Mutations in an antibody Fv against toxin CcdB

The target was toxin CcdB from Escherichia coli: MQFKVYTYKRESRYRLFVDVQSDIIDTPGRRMVIPLASARLLSDKVSRELYPVVHIGDESWRMMTTDMASVPVSVIGEEVADLSHRENDIKNAINLMFWGI

The starting Fv, numbered sequentially along each chain, was: VH: QVQLVESGGGVVQPGRSLRLSCAASGFTVSSSDMHWVRQAPGKGLEWVAVISYNGLIKYSVDSVKGRFTISRDNSKNTLFLQMNSLRAEDTAVYYCAKGLGEFWFYPSMGVWGQGTTVTVSS VL: QSVLTQPPSVSAAPGQKVTISCSGSSSKTFSYGASWYQQLPGTAPKLLIYDSDERPSGIPDRFSGSKSGTSTTLGITGLQTGDEADYYCGTSDSGGWGQVFGGGTKLTVL

Structure prediction before any mutation:
């Protein structure tokens, strides 16, 4: 579901990812997602507008917007968070990636 | 054919610096995550550092944090490890390795160089 | 906490089957997959198994991997003298970007 954060069932560099696809858009068997990386892995000079900082539990994560991908639903694991309160920041990052604004 | 060739190893005194190079061929270094792994004489493998394909993520083992810096030069298709403040415990064969798979799947290291030897002694 | 424990050595005769175990500290240790590497004497490591049970191209099917509970296992059937090597298990750390290796297992073919 859009803005829900999930674990990954397969070997991956990323542990978590957020579903960013609208729930109205039907793509049987696949979802568009943005992976999350621990914020400590990135320099503080990396744009927060393009790579938003989000909080899950006691930890800070960066949305790796330029690594957005379509993934099979079969590899989507457990829901661990909901980022719908960050909708505007997520939309702004996606718009910045595609449109430069 | 995918190939990795390390260079820049040598014998140095504690506290000195070395820069290791890893020349890649058969693929573009910016298309994969790239790693450094070391092996002390008679010991097992120890992962040292990674740089993500897009260069946004750089991460290293705690024992080298603040001393070692992973980097690359895409125009030369070359990975680097800058090693500062070298200690005797950094003595090892240093391998560069290419992440398996494309994109962000399969973090296992599929292609390895032959290694370059670093000896840190008084 | 990514301590991976392997037996220091194993041995078996040519043609036999051998298994090498790798134990983690919790059921989550291998949640994101396990890998196995072969290191022949005087050479660089070579990837044998990724994602717990997948083989890279060029690795014969007599090498197999599995995961159960807190452990992962490398199986080698039809053992050959050329299989005499050190074998390392590996996994990603809790952040996903570091790698952790086991201490290695020396396989002797008698």
């Amino acid at each position: 579901m859009q803005f829900k954060v999930y674990t990954y069932k397969r070997e991956s560099r990323y542990r978590l990812f957020v579903d960013v696809q609208s729930d109205i858009i039907d793509t049987p068997g696949r979802r568009m997602v943005i992976p999350l990386a621990s914020a400590r892995l990135l320099s503080d000079k990396v744009s927060r507008e393009l790579y938003p900082v989000v909080h899950i539990g006691d930890e800070s994560w960066r949305m790796m917007t330029t690594d957005m991908a379509s993934v099979p639903v079969s590899v989507i694991g457990e829901e661990v968070a909901d980022l719908s309160h960050r909708e505007n920041d997520i939309k702004n990052a996606i718009n910045l990636m595609f449109w430069g604004i | 054919q995918v190939q990795l060739v390390e260079s820049g190893g040598g014998v140095v005194q504690p506290g000195r610096s070395l820069r290791l190079s890893c020349a890649a061929s058969g693929f573009t270094v910016s298309s994969s995550d790239m790693h450094w792994v070391r092996q002390a004489p008679g010991k097992g493998l120890e992962w040292v550092a990674v740089i993500s394909y897009n260069g946004l993520i750089k991460y290293s083992v705690d024992s080298v944090k603040g001393r070692f810096t992973i980097s690359r030069d895409n125009s030369k298709n070359t990975l680097f490890l800058q090693m500062n403040s070298l200690r005797a415990e950094d003595t090892a064969v240093y391998y560069c390795a290419k992440g398996l798979g494309e994109f962000w799947f399969y973090p296992s290291m599929g292609v390895w160089g032959q290694g370059t030897t670093v000896t840190v002694s008084s | 906490q990514s301590v991976l424990t392997q037996p220091p050595s194993v041995s078996a005769a040519p043609g036999q089957k051998v298994t090498i175990s790798c134990s983690g500290s919790s059921s989550k240790t291998f949640s994101y997959g396990a890998s196995w590497y072969q290191q022949l004497p005087g050479t660089a490591p070579k990837l044998l198994i990724y994602d717990s049970d997948e083989r890279p191209s060029g690795i014969p099917d007599r090498f197999s991997g599995s995961k159960s509970g807190t452990s992962t296992t490398l199986g080698i059937t039809g053992l050959q003298t050329g299989d005499e090597a050190d074998y390392y298990c590996g996994t990603s750390d809790s952040g996903g970007w570091g790698q952790v290796f086991g201490g290695g297992t020396k396989l002797t073919v008698l």

All structures and binding outcomes here were predicted, and none was measured.

Benchmarked against the starting design, the first candidate, heavy-chain D33Y + light-chain D93Y, ranked lower for predicted binding. Heavy-chain D33 in CDR-H1 had formed a salt bridge with target R13. Tyrosine still lay against R13 and hydrogen-bonded to target Y14, but offered no charge. In CDR-L3, light-chain Y93 lost the backbone hydrogen bond to target R15. Either loss could have mattered.

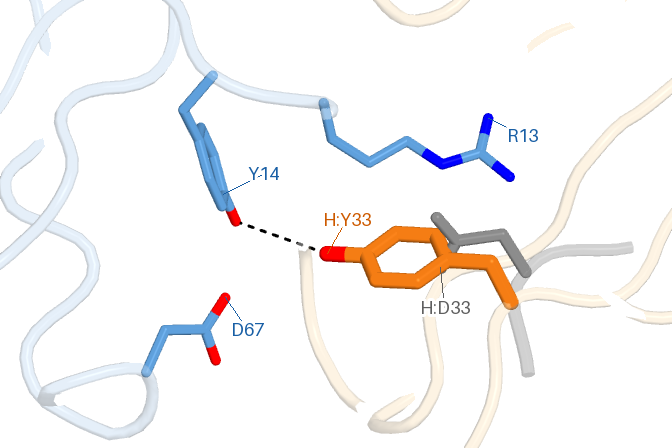
Heavy-chain D33Y, with the old side chain in gray, the new one in orange, and target R13, Y14 and D67 in blue. The close-ups each come from a single predicted structure, whose polar contacts are dashed; the text goes by what most predictions agree on, which may be fewer bonds.

With heavy-chain Y106F + P107T, predicted binding came out probably weaker than for the running best. In CDR-H3, phenylalanine kept the backbone hydrogen bond with target E11 and reached target R10, while threonine added hydrogen bonds to E11. Light-chain D93 lost its bond to target R15, but the local contacts did not explain a decline.

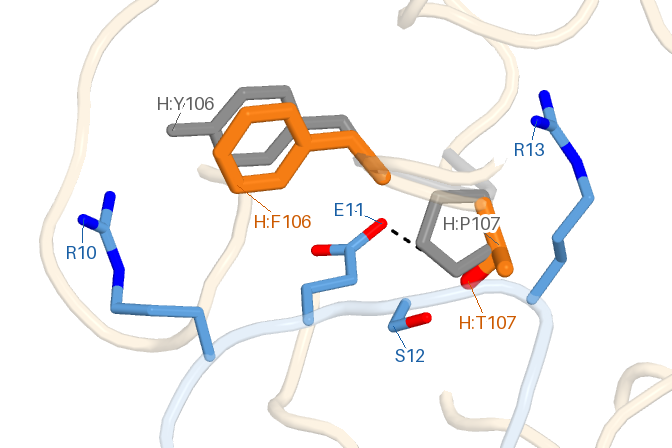
Heavy-chain Y106F + P107T beside target R10, E11, S12 and R13.

In the model, heavy-chain F103Y + P107M rendered the binder about as sticky toward the target as before. Heavy-chain F103 had made no stable contact, and tyrosine only grazed target R13. Methionine lay against target S12 and R13, as proline had, and traded packing on target E11 for a backbone hydrogen bond.

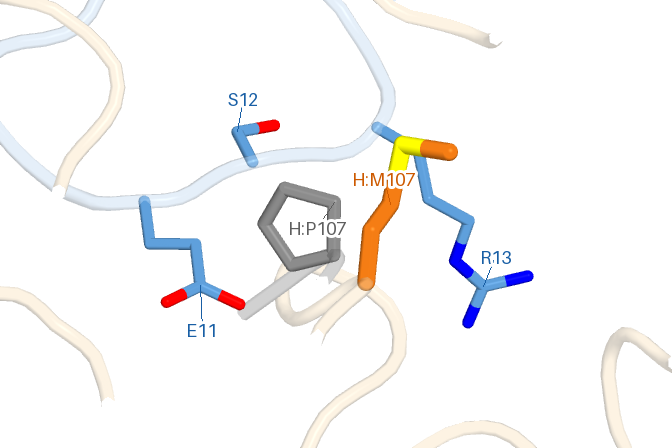
Heavy-chain P107M beside target E11, S12 and R13.

Against the running best, heavy-chain Y53N + G99E ranked lower for predicted binding. Heavy-chain Y53 in CDR-H2 had rested on target D67 and hydrogen-bonded to it, whereas the shorter asparagine hardly reached it. The glutamate in CDR-H3 gained a salt bridge with target R13. Losing the ring may have outweighed that gain, although neither mutation was tested alone.

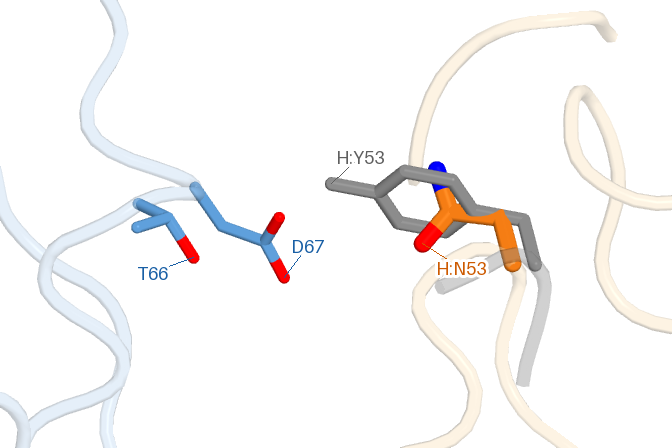
Heavy-chain Y53N near target T66 and D67.

With heavy-chain I57Y + light-chain D93E + G95F, computed binding was probably weaker. Heavy-chain I57 in CDR-H2 had sat on a hydrophobic patch of target L41, L42 and M64, and tyrosine exchanged M64 for target A37. Light-chain E93 lost the bond to target R15, while light-chain F95 gained contact with target S38 and R40. Neighboring heavy-chain residues also lost packing on the patch, suggesting that tyrosine fitted it less well.

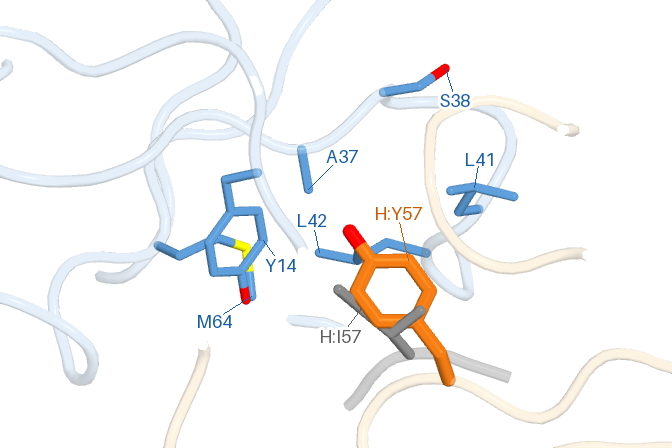
Heavy-chain I57Y among target A37, L41, L42 and M64.

Heavy-chain P107K + light-chain S31G left the binder's predicted stickiness about the same. Lysine kept proline's packing and formed a salt bridge with target E11, but the bridge between light-chain D51 and target R10 disappeared, possibly offsetting it. Light-chain position 31 in CDR-L1 had no lasting contact before or after.

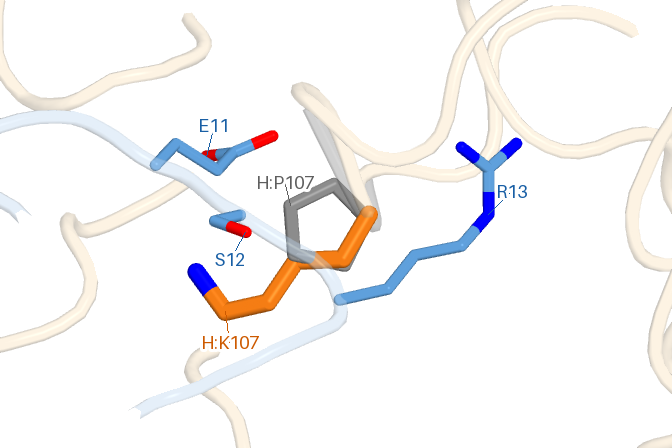
Heavy-chain P107K beside target E11, S12 and R13.

Benchmarked against the running best, heavy-chain W104F + F105K + P107V ranked about equally for predicted binding. Heavy-chain W104 in CDR-H3 had filled a hydrophobic pocket lined by target Y8, Y14, V33, P35, A69 and V71. Phenylalanine touched target Y14, F17 and A69 and kept the backbone bonds to target S12 and R13, so a smaller nonpolar ring seemed adequate. Lysine largely gave up the contact of heavy-chain F105 with target Y8, and valine stayed against target E11 and R13.

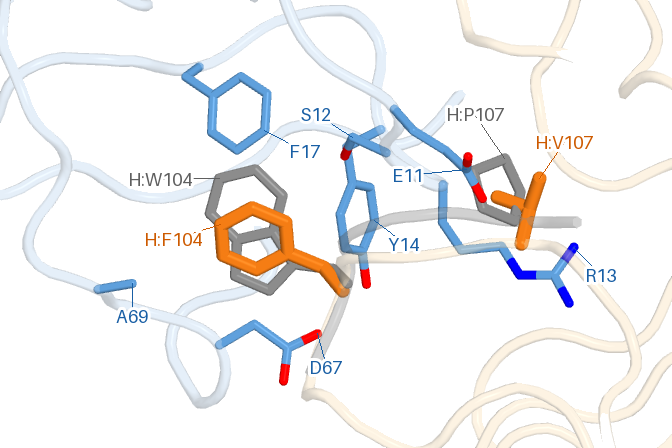
Heavy-chain W104F + P107V with target E11, R13, Y14, F17 and A69.

With heavy-chain L56I + P107W, modelled binding came out about equal to the running best. In CDR-H2, isoleucine kept target Y51 and exchanged target M64 for L42 and V46, remaining in hydrophobic surroundings. Tryptophan lay along target E11, S12 and R13 as proline had, suggesting ample room there.

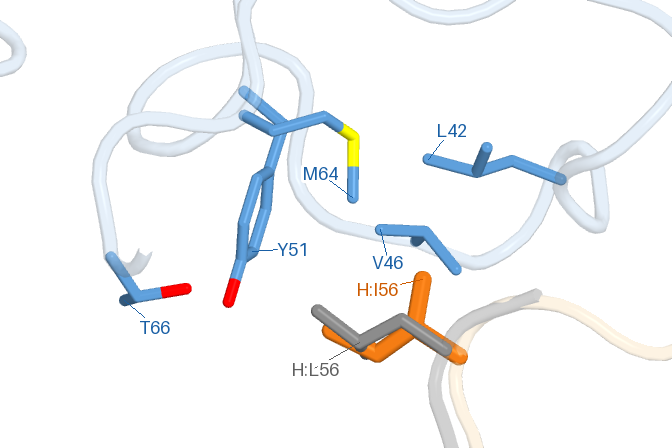
Heavy-chain L56I among target L42, V46, Y51 and M64.

In the prediction, heavy-chain W104H + light-chain Y32D + W97I rendered the binder far less sticky. Besides the pocket tryptophan, this removed the light-chain Y32 ring from target R15 and the light-chain W97 ring from target R13, Y14 and L41. The new residues could not be placed reliably. Losing so much aromatic surface was a plausible cause, but no single mutation could be blamed.

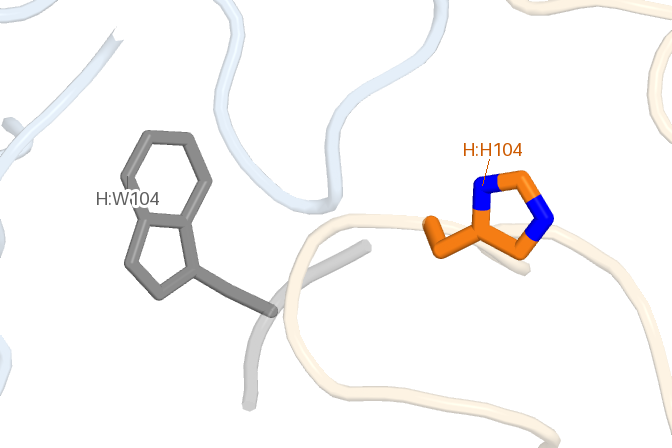
Heavy-chain W104H, with the old binder laid onto the new pose and no target residue near enough to draw.

Compared with the running best, heavy-chain I57Y + F103W + light-chain W97Y ranked lower for predicted binding. The binder shifted on the target. Light-chain Y97 left target R13 and Y14 for S38 and R40, heavy-chain Y57 reached target R13 but again lost M64, and heavy-chain W103 found no stable partner. The original isoleucine and tryptophan may have helped to seat the binder.

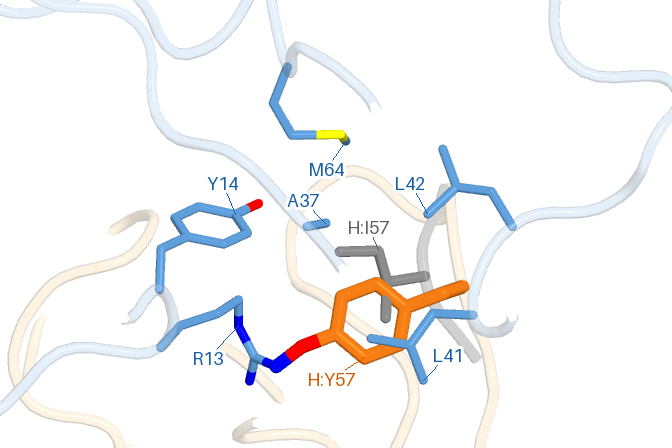
Heavy-chain I57Y with target R13, L41, L42 and M64.

With heavy-chain W104F + F105R + P107T, predicted binding was about unchanged. Phenylalanine again occupied the pocket with the backbone bonds to target S12 and R13 intact, while arginine only brushed target Y8 and E11. Threonine hydrogen-bonded to E11, as it had alongside heavy-chain Y106F, so it did not seem harmful in every setting.

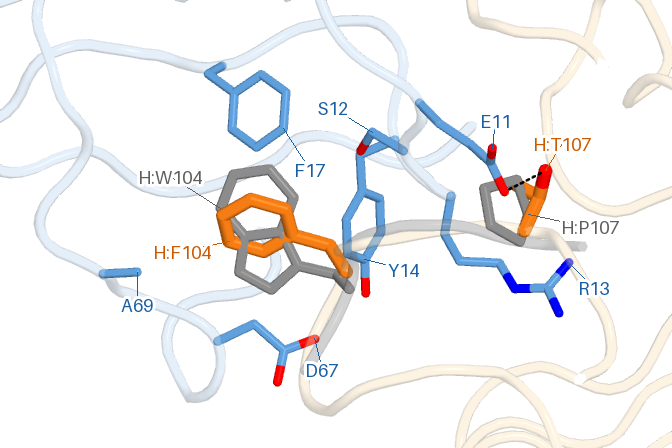
Heavy-chain W104F + P107T with target E11, S12, R13, Y14 and F17.

Heavy-chain F105N + P107K made the modelled binder neither noticeably more nor less sticky. Asparagine replaced packing against target Y8 with a hydrogen bond to it. This time lysine sat near the positively charged target R10, which suggested that its earlier salt bridge with target E11 was not dependable.

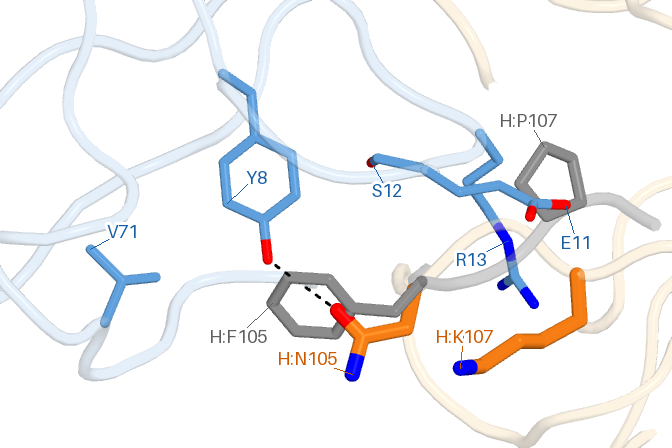
Heavy-chain F105N + P107K near target Y8, E11, S12 and R13.

Benchmarked against the running best, still the starting design, heavy-chain F105Y + light-chain S31R + G95L ranked higher for predicted binding. Tyrosine stayed against target Y8 and added a backbone hydrogen bond to target R13. Arginine formed a salt bridge with target E78. In CDR-L3, leucine leaned on target R40, supplying nonpolar surface that glycine lacked. Any of these could have helped, and all were carried forward.

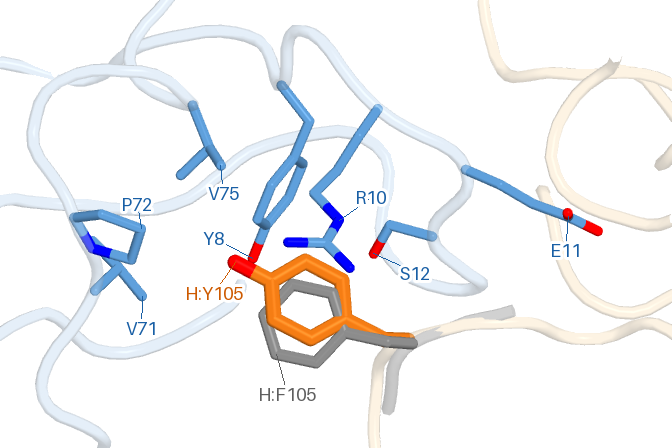
Heavy-chain F105Y near target Y8, R10, S12 and V71.

With heavy-chain G99H + light-chain E54K, predicted binding came out stronger than for the new running best. Histidine settled against target R13, where glycine had made no lasting contact. Light-chain position 54 in CDR-L2 stayed off the target. The added packing was the more visible explanation, though the charge reversal could have acted at a distance. Both mutations were kept.

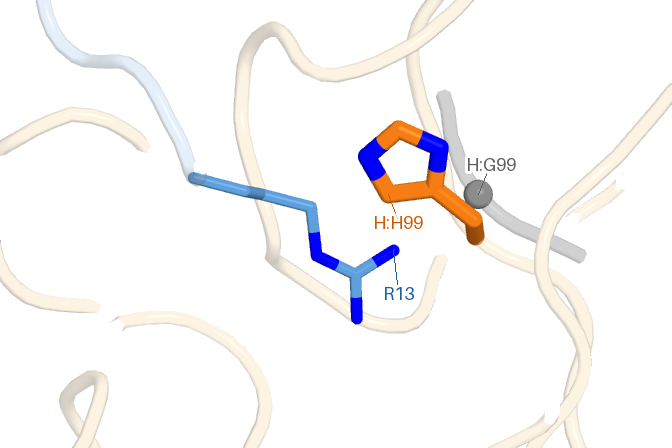
Heavy-chain G99H beside target R13.

In the model, heavy-chain Y105L + light-chain G96S + W97E rendered the binder far less sticky. Glutamate lost the tryptophan's packing on target R13, Y14 and L41, leucine lost the tyrosine's contacts, by then with target R10 and S12, and the binder shifted. Serine gained a hydrogen bond to target R40, apparently too little to compensate. As in earlier candidates, removing light-chain W97 was a likely contributor.

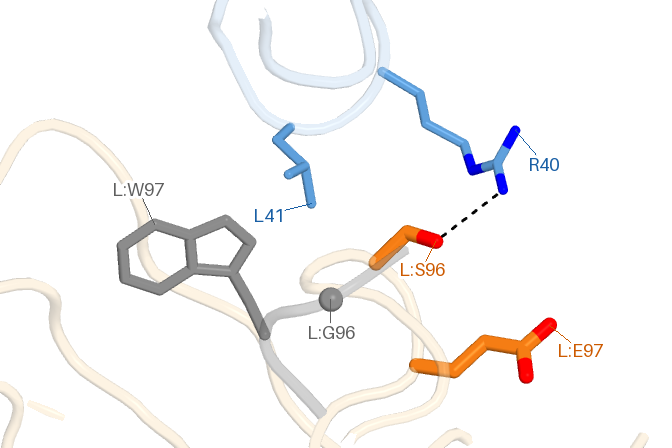
Light-chain G96S + W97E near target R40 and L41, with the old binder laid onto the new pose.

Against the running best, heavy-chain P107A + light-chain L95I ranked slightly higher for predicted binding. Alanine kept contact with target E11 but not R13, and isoleucine covered target R40 and L41 as leucine had. Backbone hydrogen bonds returned between heavy-chain W104 and target S12 and between heavy-chain Y106 and target E11, perhaps because CDR-H3 settled more comfortably. Both mutations were carried forward.

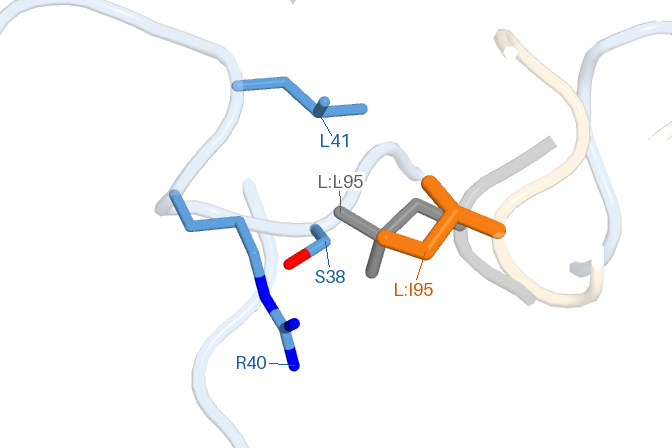
Light-chain L95I beside target S38, R40 and L41.

With heavy-chain F103Y + W104Y, computed binding came out weaker. Heavy-chain F103 had by now come to touch target R13, D67 and A69, and its replacement kept only D67. Heavy-chain Y104 held target Y14 and the backbone bond with R13 but lost the rest of the pocket. Since phenylalanine had been tolerated there, the hydroxyl may have suited the nonpolar lining poorly.

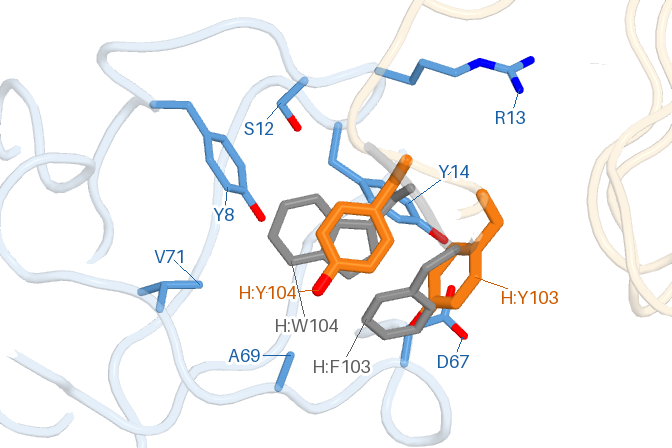
Heavy-chain F103Y + W104Y with target Y8, R13, Y14, D67, A69 and V71.

Heavy-chain E102D + light-chain R31G + I95L left predicted stickiness about the same. Neither acid at heavy-chain position 102 engaged the target, and leucine kept target L41 while losing R40. Light-chain R31 had already lost its salt bridge in the running best, which may explain why glycine was tolerated.

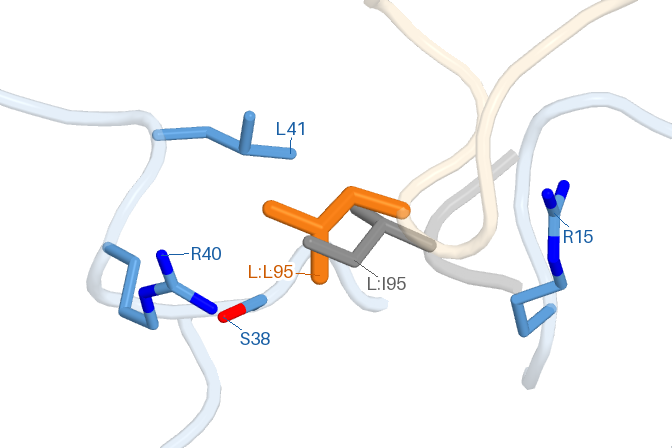
Light-chain I95L near target R15, S38, R40 and L41.

Benchmarked against the running best, heavy-chain W104M + light-chain S92W ranked lower for predicted binding. Methionine kept target Y8 and V71 and the backbone bonds to S12 and R13, but lost target Y14, F17, D67 and A69. A flexible chain probably filled the pocket less well than a ring. Light-chain W92 also lost the serine's hydrogen bond to target R15, so the cost may have been shared.

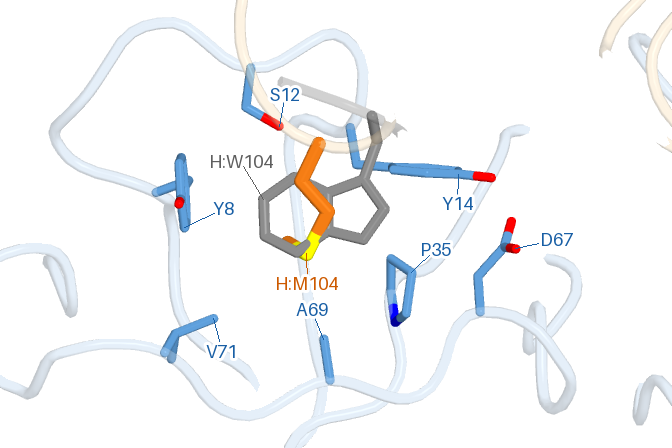
Heavy-chain W104M among target Y8, Y14, D67, A69 and V71.

The best design overall carried heavy-chain G99H + F105Y + P107A and light-chain S31R + E54K + G95I. It ranked far above the start for predicted binding, with a confidently modelled interface. Its sequence was: VH: QVQLVESGGGVVQPGRSLRLSCAASGFTVSSSDMHWVRQAPGKGLEWVAVISYNGLIKYSVDSVKGRFTISRDNSKNTLFLQMNSLRAEDTAVYYCAKHLGEFWYYASMGVWGQGTTVTVSS VL: QSVLTQPPSVSAAPGQKVTISCSGSSSKTFRYGASWYQQLPGTAPKLLIYDSDKRPSGIPDRFSGSKSGTSTTLGITGLQTGDEADYYCGTSDSIGWGQVFGGGTKLTVL

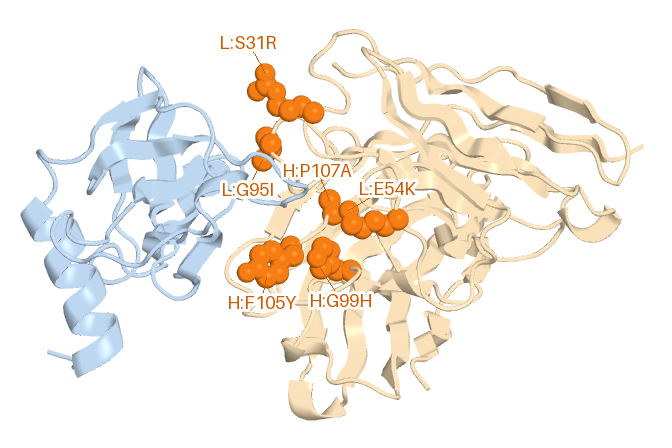
The final complex, with the target in pale blue, the binder in pale orange and the side chains that differ from the start as orange spheres.

The predictions favored a binder that gripped the target loop from E11 to R15 and covered the hydrophobic surfaces beside it. Heavy-chain position 104 suited a largely nonpolar ring, tryptophan or phenylalanine, in the pocket around target Y14, F17, A69 and V71. Target R13 was best served by an acid at heavy-chain 33, histidine at heavy-chain 99 and tryptophan at light-chain 97. Branched aliphatic side chains at heavy-chain 56 and 57 and light-chain 95 suited the surface around target L41 and M64, and tyrosine at heavy-chain 53 suited target D67. Heavy-chain 105 and 107 tolerated varied chemistry, with tyrosine and alanine in the best design.

The predictions disfavored candidates that replaced light-chain W97 or D93, removed heavy-chain D33 or Y53, put tyrosine at heavy-chain 57, or put histidine, tyrosine or methionine at heavy-chain 104. Because every candidate combined mutations, these preferences remained inferences, best supported where a pattern recurred, as it did for keeping tryptophan at light-chain 97.